Q: What chemical problem does this site on a bacterial HIT domain-containing protein pose?

A: It mixes oily side chains with histidines, charged groups and exposed backbone, so a binder must cover greasy surface without stranding polar atoms. All structures and outcomes here come from computation, not from an assay.

Q: The target sequence is: MDCIFCKIASGEIKSSFVGENDWFVAFDDINPVAPTHVLVVPRKHMKSLEELAKYDTECMRSFFELVEQIVELKGIKTSGYRLIVNQGSDSGQEVEHLHFHVLGGRKLGRLG

The starting design, a helical minibinder, is: GGDDDEDDAASAEEMRLALSALFAYVQGLAEKNGLTRAELKEEVDELFDDEDVRKFFSKTLSEEEYERQREKFLKKVLERLAR

Folding the sequences together gives this model.
Amino acid sequence: MDCIFCKIASGEIKSSFVGENDWFVAFDDINPVAPTHVLVVPRKHMKSLEELAKYDTECMRSFFELVEQIVELKGIKTSGYRLIVNQGSDSGQEVEHLHFHVLGGRKLGRLG
Amino acid sequence: GGDDDEDDAASAEEMRLALSALFAYVQGLAEKNGLTRAELKEEVDELFDDEDVRKFFSKTLSEEEYERQREKFLKKVLERLAR
């Protein structure tokens, strides 16, 4: 309820998304760390991958379809991209609203 | 709670995600309605005067820091969305 992402993701606040579907919205990071840096956020307030995993296969499919749409639109399908989710303190997670990063458009740094 | 970690966890990541979402919102309004610079300013001010937005950021930012963030945000809006 008090989550600003829920207000935007619910569609009551109409936004300019890079892409969207019934389950997810995607928008550019305001301070990108790569030429392509897109955030993918579920419309429902979900705190973790475990919560997302409880939804049906349509939800799962829609997530990957949106990622495919993003990388196609951004022209990084062939050059390569990294899909990142941070969960738990060791990952550096600092936000309890589940979100994913799509990074690309340059040589990316090391994992870990 | 009495756990200071939430106050200290007012992280650049949390603000970055929130600001990115707010920017996408204003961009949508501008694209749909063809807003002027004055109208963009009004939308940003309404957004930053929204009680839920203010409450979210007040966990981390002082009033002075919040107003600086509003000014930074407005500058980006005008640079990227005006004209």

How do they meet?

A: Mainly through the binder's first helix, which lies across target F5, F27, I30 and H99. Each mutant is built on the working design, the best so far, and compared with it.

Q: Is the binder mutant F73N, K76E expected to keep, gain or lose binding?

A: Likely to lose it. Binder F73 and K76 both cover target I30, and K76 hydrogen-bonds to target N31. The mutant has no reliable pose, perhaps because the shorter polar replacements uncover that isoleucine.

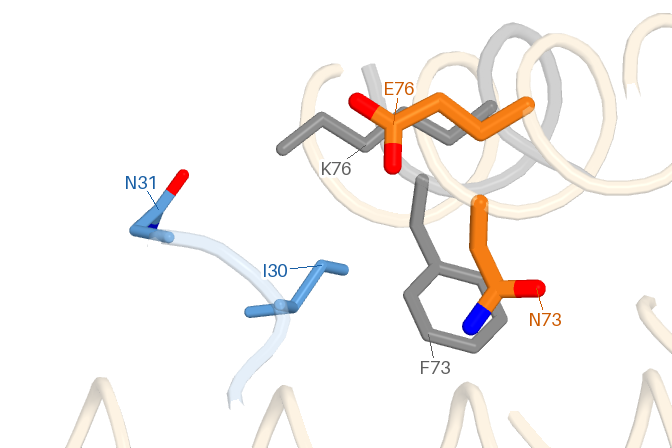
F73N and K76E near target I30 and N31, with old side chains gray, new ones orange and target residues blue. Only one of the repeated predictions is pictured each time, with dashes for its possible hydrogen bonds; the text counts only contacts that most of the models share.

Q: Does L17F, F73I, K76Q weaken the interaction?

A: Yes, it is predicted to, and no dependable pose emerges. Binder L17 nestles among target F5, L39, V95 and H99, where a rigid ring may not fit, but both replacements beside target I30 could also matter.

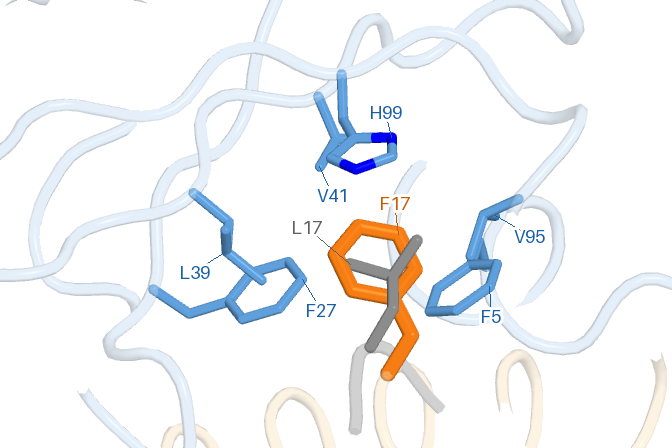
L17F among target F5, F27, L39, V95 and H99.

Q: Say whether S20I, G28S raises binding.

A: It lowers predicted binding, leaving the pose uncertain. Binder G28 only grazes the target, but S20 sits against target F27, D29 and I30 and hydrogen-bonds to the I30 backbone. Isoleucine adds bulk and has no hydroxyl to offer.

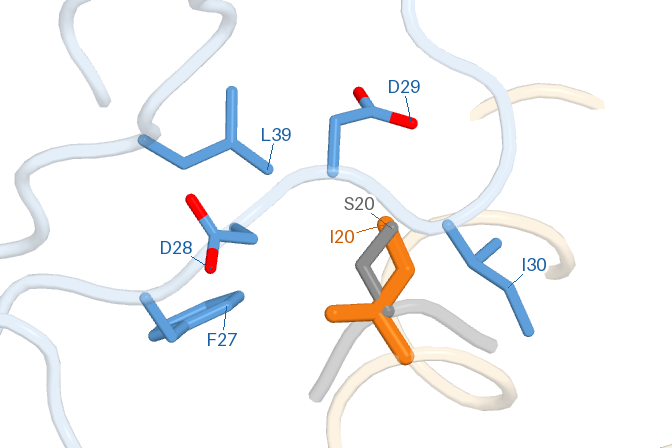
S20I beside target F27, D29 and I30.

Q: True or false: E14I, S20R would cost the binder some binding.

A: True in the model, which cannot settle on a pose. Binder E14 rests on target V95. Arginine at 20 might seem to suit target D29, but is probably too long for the serine's niche.

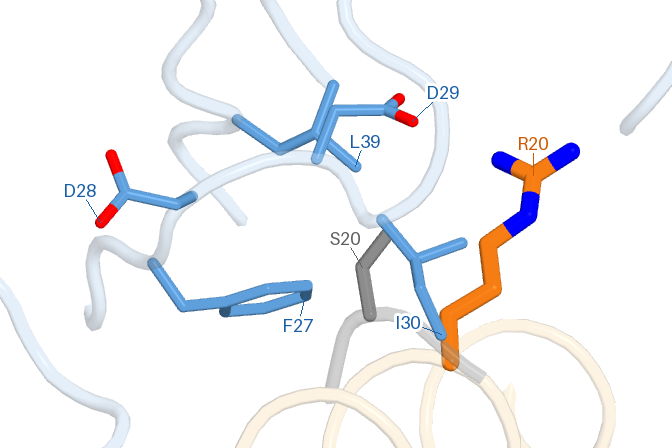
S20R beside target F27, D29 and I30.

Q: Rank A18I, F56E, T60Y against the working design.

A: The mutant is predicted to be stronger and becomes the working design. Binder A18 lay against target F5, whereas I18 only brushes I4 and F5. Positions 56 and 60 make no lasting contact before or after, so the contacts leave the gain unexplained.

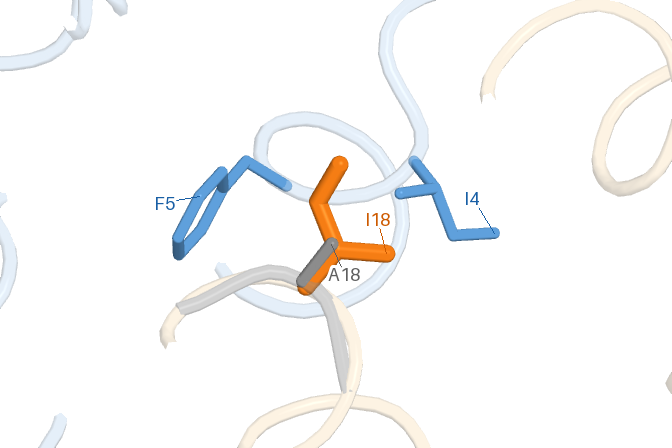
A18I near target I4 and F5.

Q: What is expected of D5A, K55A?

A: A likely loss of binding. Neither binder position holds on to the target, before or after. Removing their charges may act indirectly, but the contacts give no reason.

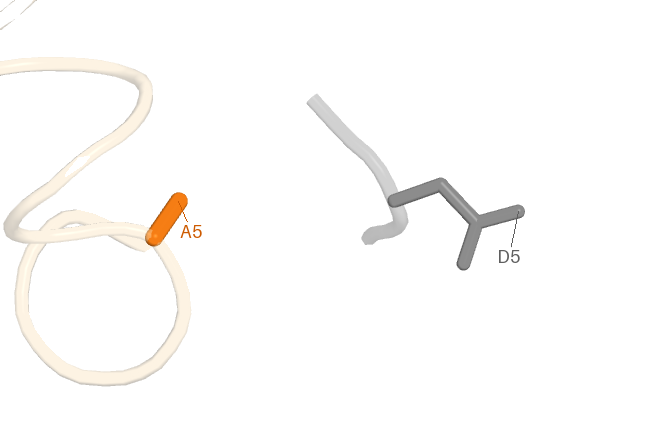
D5A, with the old binder laid onto the new pose and no target residue close enough to draw.

Q: Does I18L, F73I weaken the interaction?

A: Yes, the model weakens it and finds no trustworthy pose. Binder I18 only skims target I4 and F5, while F73 covers target I30. Every mutant so far that replaces this ring loses its pose, which casts suspicion on that change.

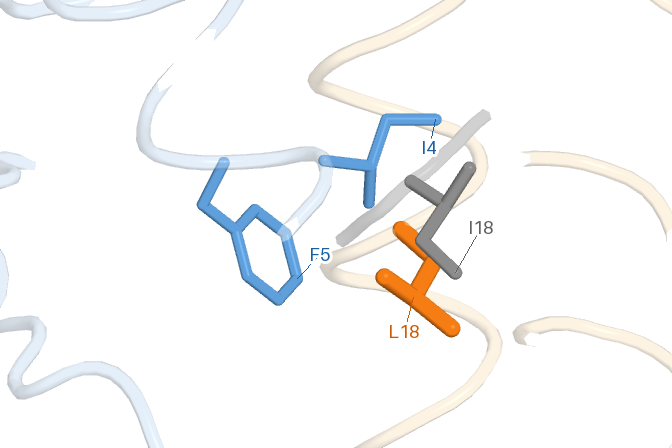
I18L near target I4 and F5.

Q: Say whether L19Y, A24K raises binding.

A: It lowers predicted binding sharply, with no clear pose. Binder L19 leans on target I30. Binder A24 touches target F27 and shares a backbone hydrogen bond with target S16, an approach probably too close for lysine, though tyrosine could also crowd the interface.

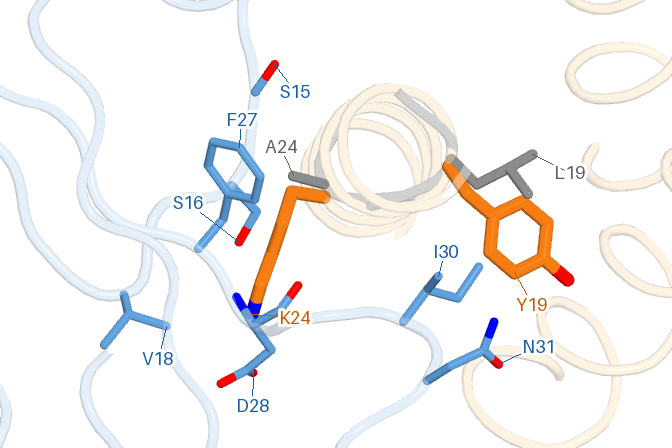
L19Y and A24K near target S16, F27 and I30, with the mutant laid onto the earlier pose.

Q: True or false: I18A, R80F would cost binding.

A: True, a loss is predicted. Alanine regains its contact with target F5, and binder E13 hydrogen-bonds to target H99. However, phenylalanine cannot keep binder R80's hydrogen bond to the target I30 backbone, and binder Q27 leaves target S16. These losses may outweigh the gains.

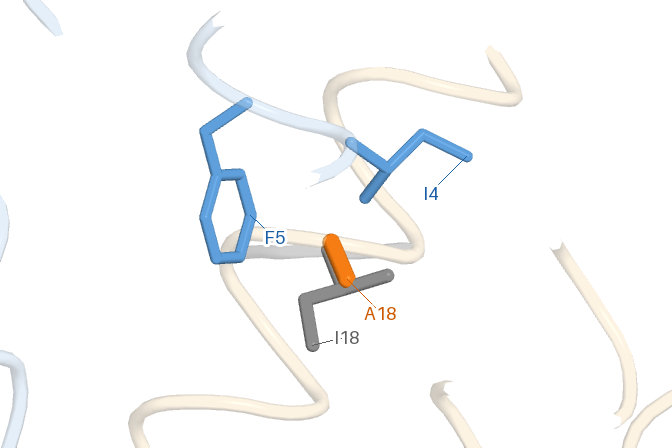
I18A near target I4 and F5.

Q: Which binds more strongly, A10G, Q27A or the working design?

A: The working design, by prediction. Binder A10 touches target E94 and binder Q27 touches target S16, and trimming them removes both contacts. Glycine may also loosen the helix.

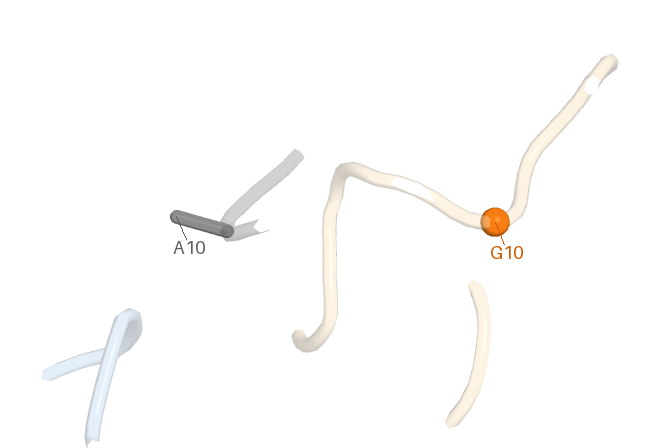
A10G, with the old binder laid onto the new pose and no target residue close enough to draw.

Q: Is A9P, Q27K expected to keep, gain or lose binding?

A: Likely to gain a great deal, and it becomes the working design. Binder K27 keeps the contact with target S16, and P9 grazes target G92, where alanine had no steady partner. Binder E13 gains contact with target Q93 and a hydrogen bond to H99, and binder E14 bonds to the target E96 backbone, while binder L17 leaves target V95. Proline may reseat the start of the helix, but neither replacement is tested alone.

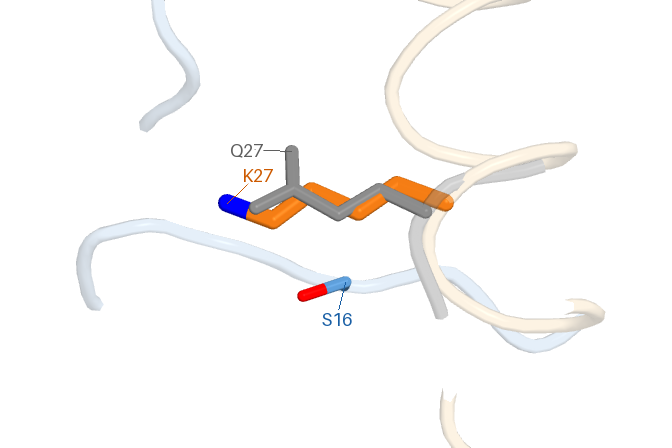
Q27K beside target S16.

Q: Does A10G, A21L weaken the interaction?

A: Yes, greatly, in the prediction. Glycine hardly reaches target E94, which A10 rested on. Binder L21 meets target F5, I8 and F27 just as alanine did, but binder L22 loses target I4, suggesting that the extra bulk displaces the helix.

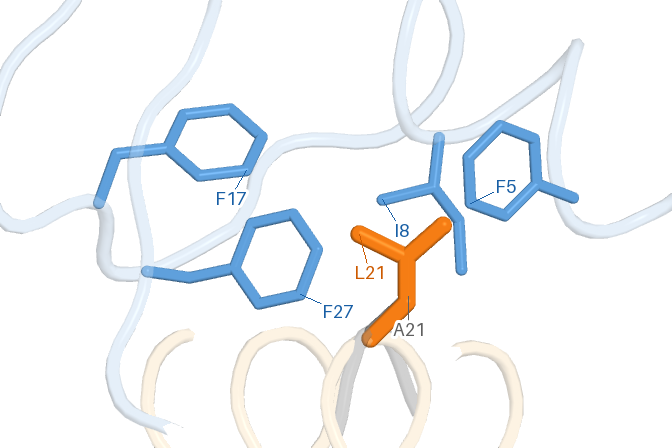
A21L among target F5, I8 and F27.

Q: Say whether A21L, R80W raises binding.

A: No, computed binding falls steeply. Leucine keeps alanine's neighbours, but tryptophan drops R80's bond to the target I30 backbone. Binder K76 picks up that backbone and binder K27 forms a salt bridge with target D28. Yet binder E13 leaves target Q93, and binder E14 loses its bonds to target E96 and H97.

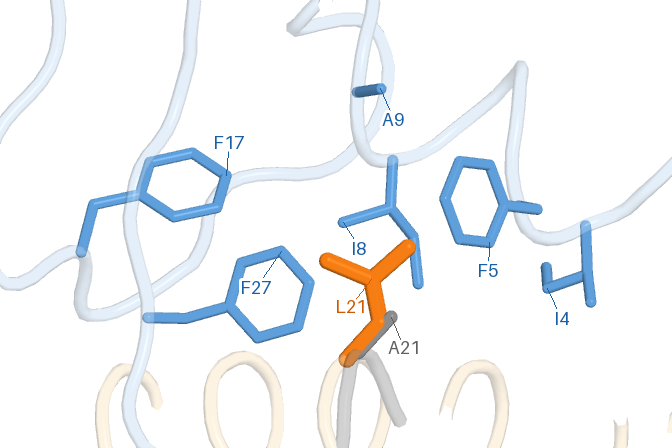
A21L among target I4, F5, I8 and F27.

Q: True or false: A12R, A21L, R80W would cost binding.

A: True, the predicted loss is large. Binder position 12 stays clear of the target, and arginine brings no rescue. The salt bridge to target D28 reappears, but the bonds from binder E14 and R80 again vanish, as does binder R16's bond to the target N31 backbone.

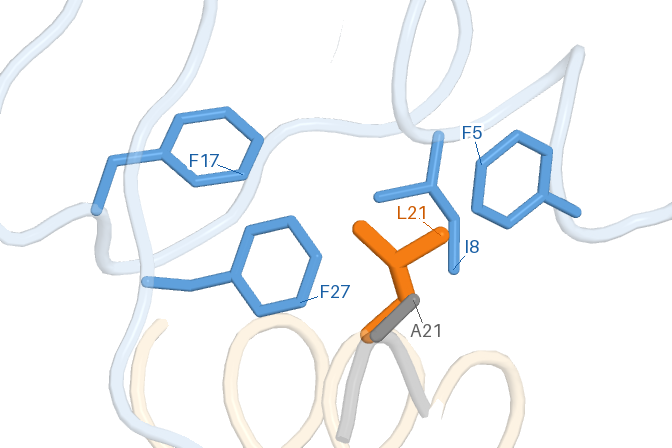
A21L beside target F5, I8, F17 and F27.

Q: Rank A10L, S20N, A24T against the working design.

A: The working design is predicted to be far stronger, and the mutant has no credible pose. All the replacements enlarge small binder residues: A10 against target E94, and S20 and A24 against target F27. Asparagine can hydrogen-bond, so polarity alone may not suffice at 20.

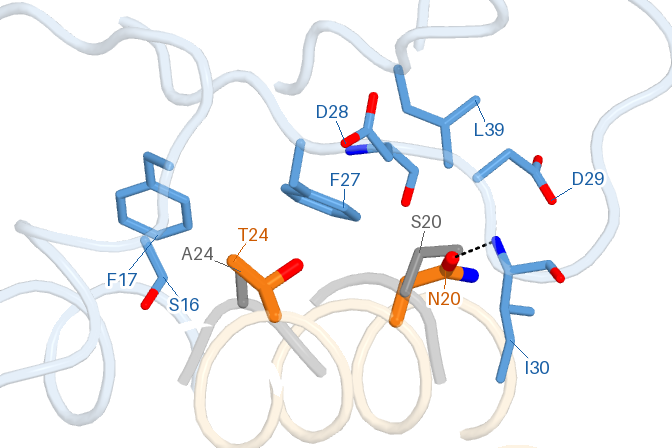
S20N and A24T near target S16, F27, D29 and I30.

Q: What is expected of I18L, D50R?

A: A likely gain in binding, making this the working design. Binder L18 settles on target F5, which isoleucine only brushed. Binder D52 and E56 now reach target I4, although binder L22 leaves it and binder E14 leaves target V95. D50 had by now no steady contact, and R50 puts like charge near target K7, so leucine seems the likelier contributor. Its earlier loss came paired with F73I.

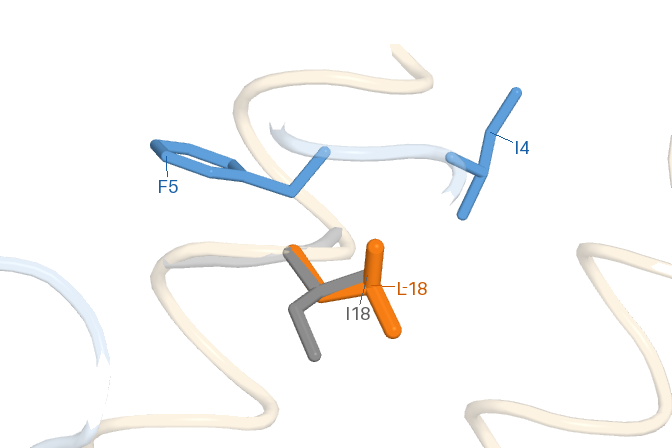
I18L near target I4 and F5.

Q: Does L17Q, K27R, R80A weaken the interaction?

A: Yes, in the model. Binder Q17 keeps target F5 and H99 and adds hydrogen bonds to H99 and the H97 backbone, but loses leucine's contact with target F27. Binder R27 still touches target S16, while alanine forfeits R80's bond to target I30. The new bonds apparently fail to repay these losses.

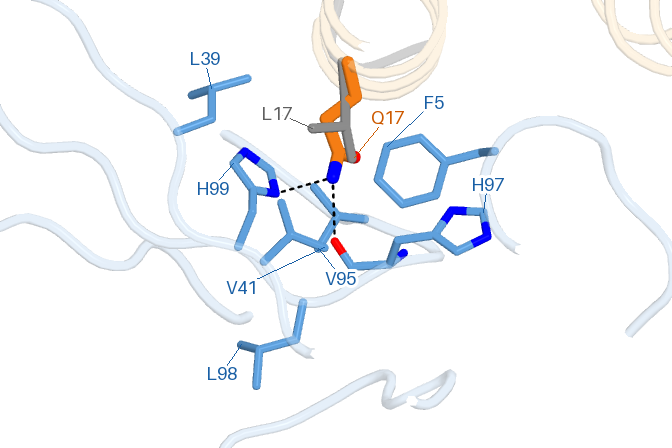
L17Q among target F5, H97 and H99.

Q: Say whether A21L, K32E raises binding.

A: It lowers predicted binding severely. Binder E32 newly grazes target K14, and L21 keeps alanine's partners, but binder A24 loses target F27 and binder E13 stops resting on target H99. A21L falls steeply whatever accompanies it, which suggests that it wedges the surfaces apart.

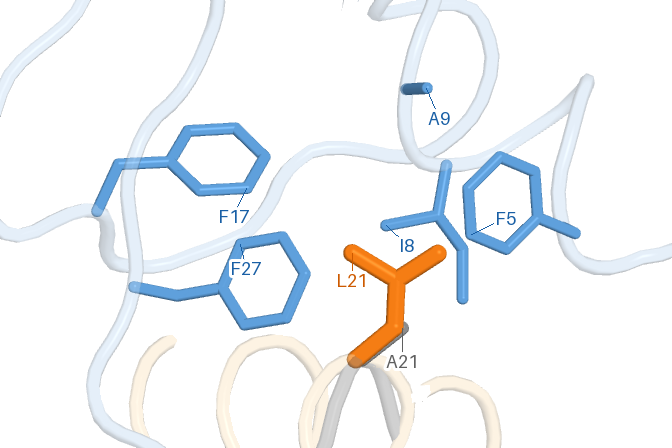
A21L among target F5, I8, A9 and F27.

Q: True or false: S20R, R50W would cost binding.

A: True, a heavy loss is predicted, with no reliable pose. Tryptophan removes the like charge near target K7, but arginine displaces the serine bonded to target I30. Every larger residue tried at binder position 20 accompanies a lost pose, pointing to lack of room.

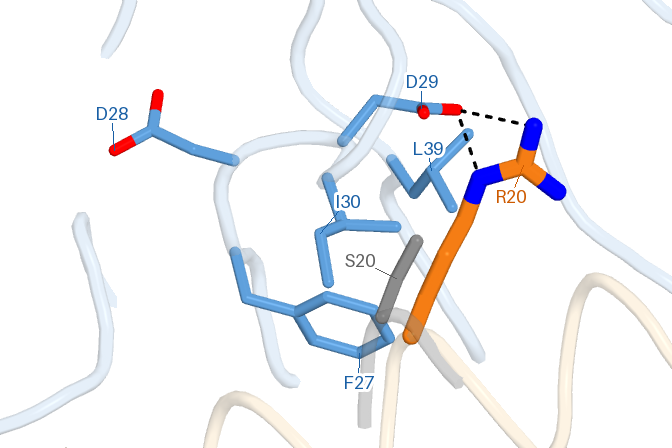
S20R beside target F27, D29 and I30.

Q: Which design is best overall?

A: The one carrying A9P, A18L, Q27K, D50R, F56E and T60Y, with a confidently modelled interface and far stronger predicted binding than the start.

Its sequence is: GGDDDEDDPASAEEMRLLLSALFAYVKGLAEKNGLTRAELKEEVDELFDREDVRKEFSKYLSEEEYERQREKFLKKVLERLAR

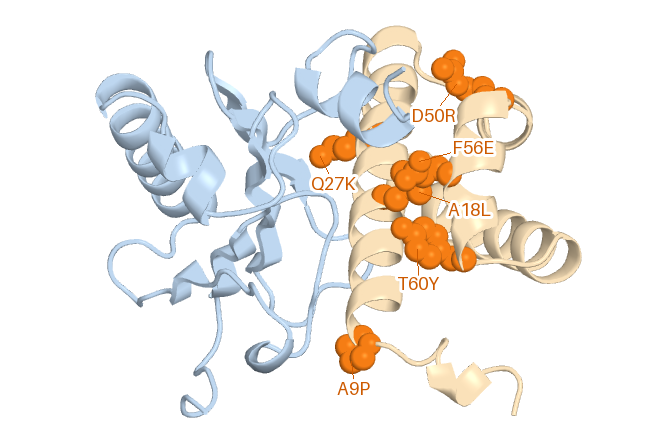
The final complex, with the target pale blue, the binder pale orange and side chains that differ from the start as orange spheres.

Q: What does this target want from a binder?

A: The predictions favor a helix with small residues where it lies closest: serine at 20 to bond to the target I30 backbone, and alanine at 21 and 24 against target F27. They favor leucines at 17 and 18 on target F5, and binder L19, F23, F73 and K76 around target I30.

Polar binder residues secure the edges: E13 bonds to target H99 and H101, E14 to E96 and H97, R16 to D29 and N31, and R80 to the I30 backbone. Binder P9 and K27 are favored as a pair.

The predictions argue against bulk at 20, 21 or 24, glycine at 10, and giving up F73 or R80. Because replacements always come in groups, these remain inferences, firmest at 20 and 21.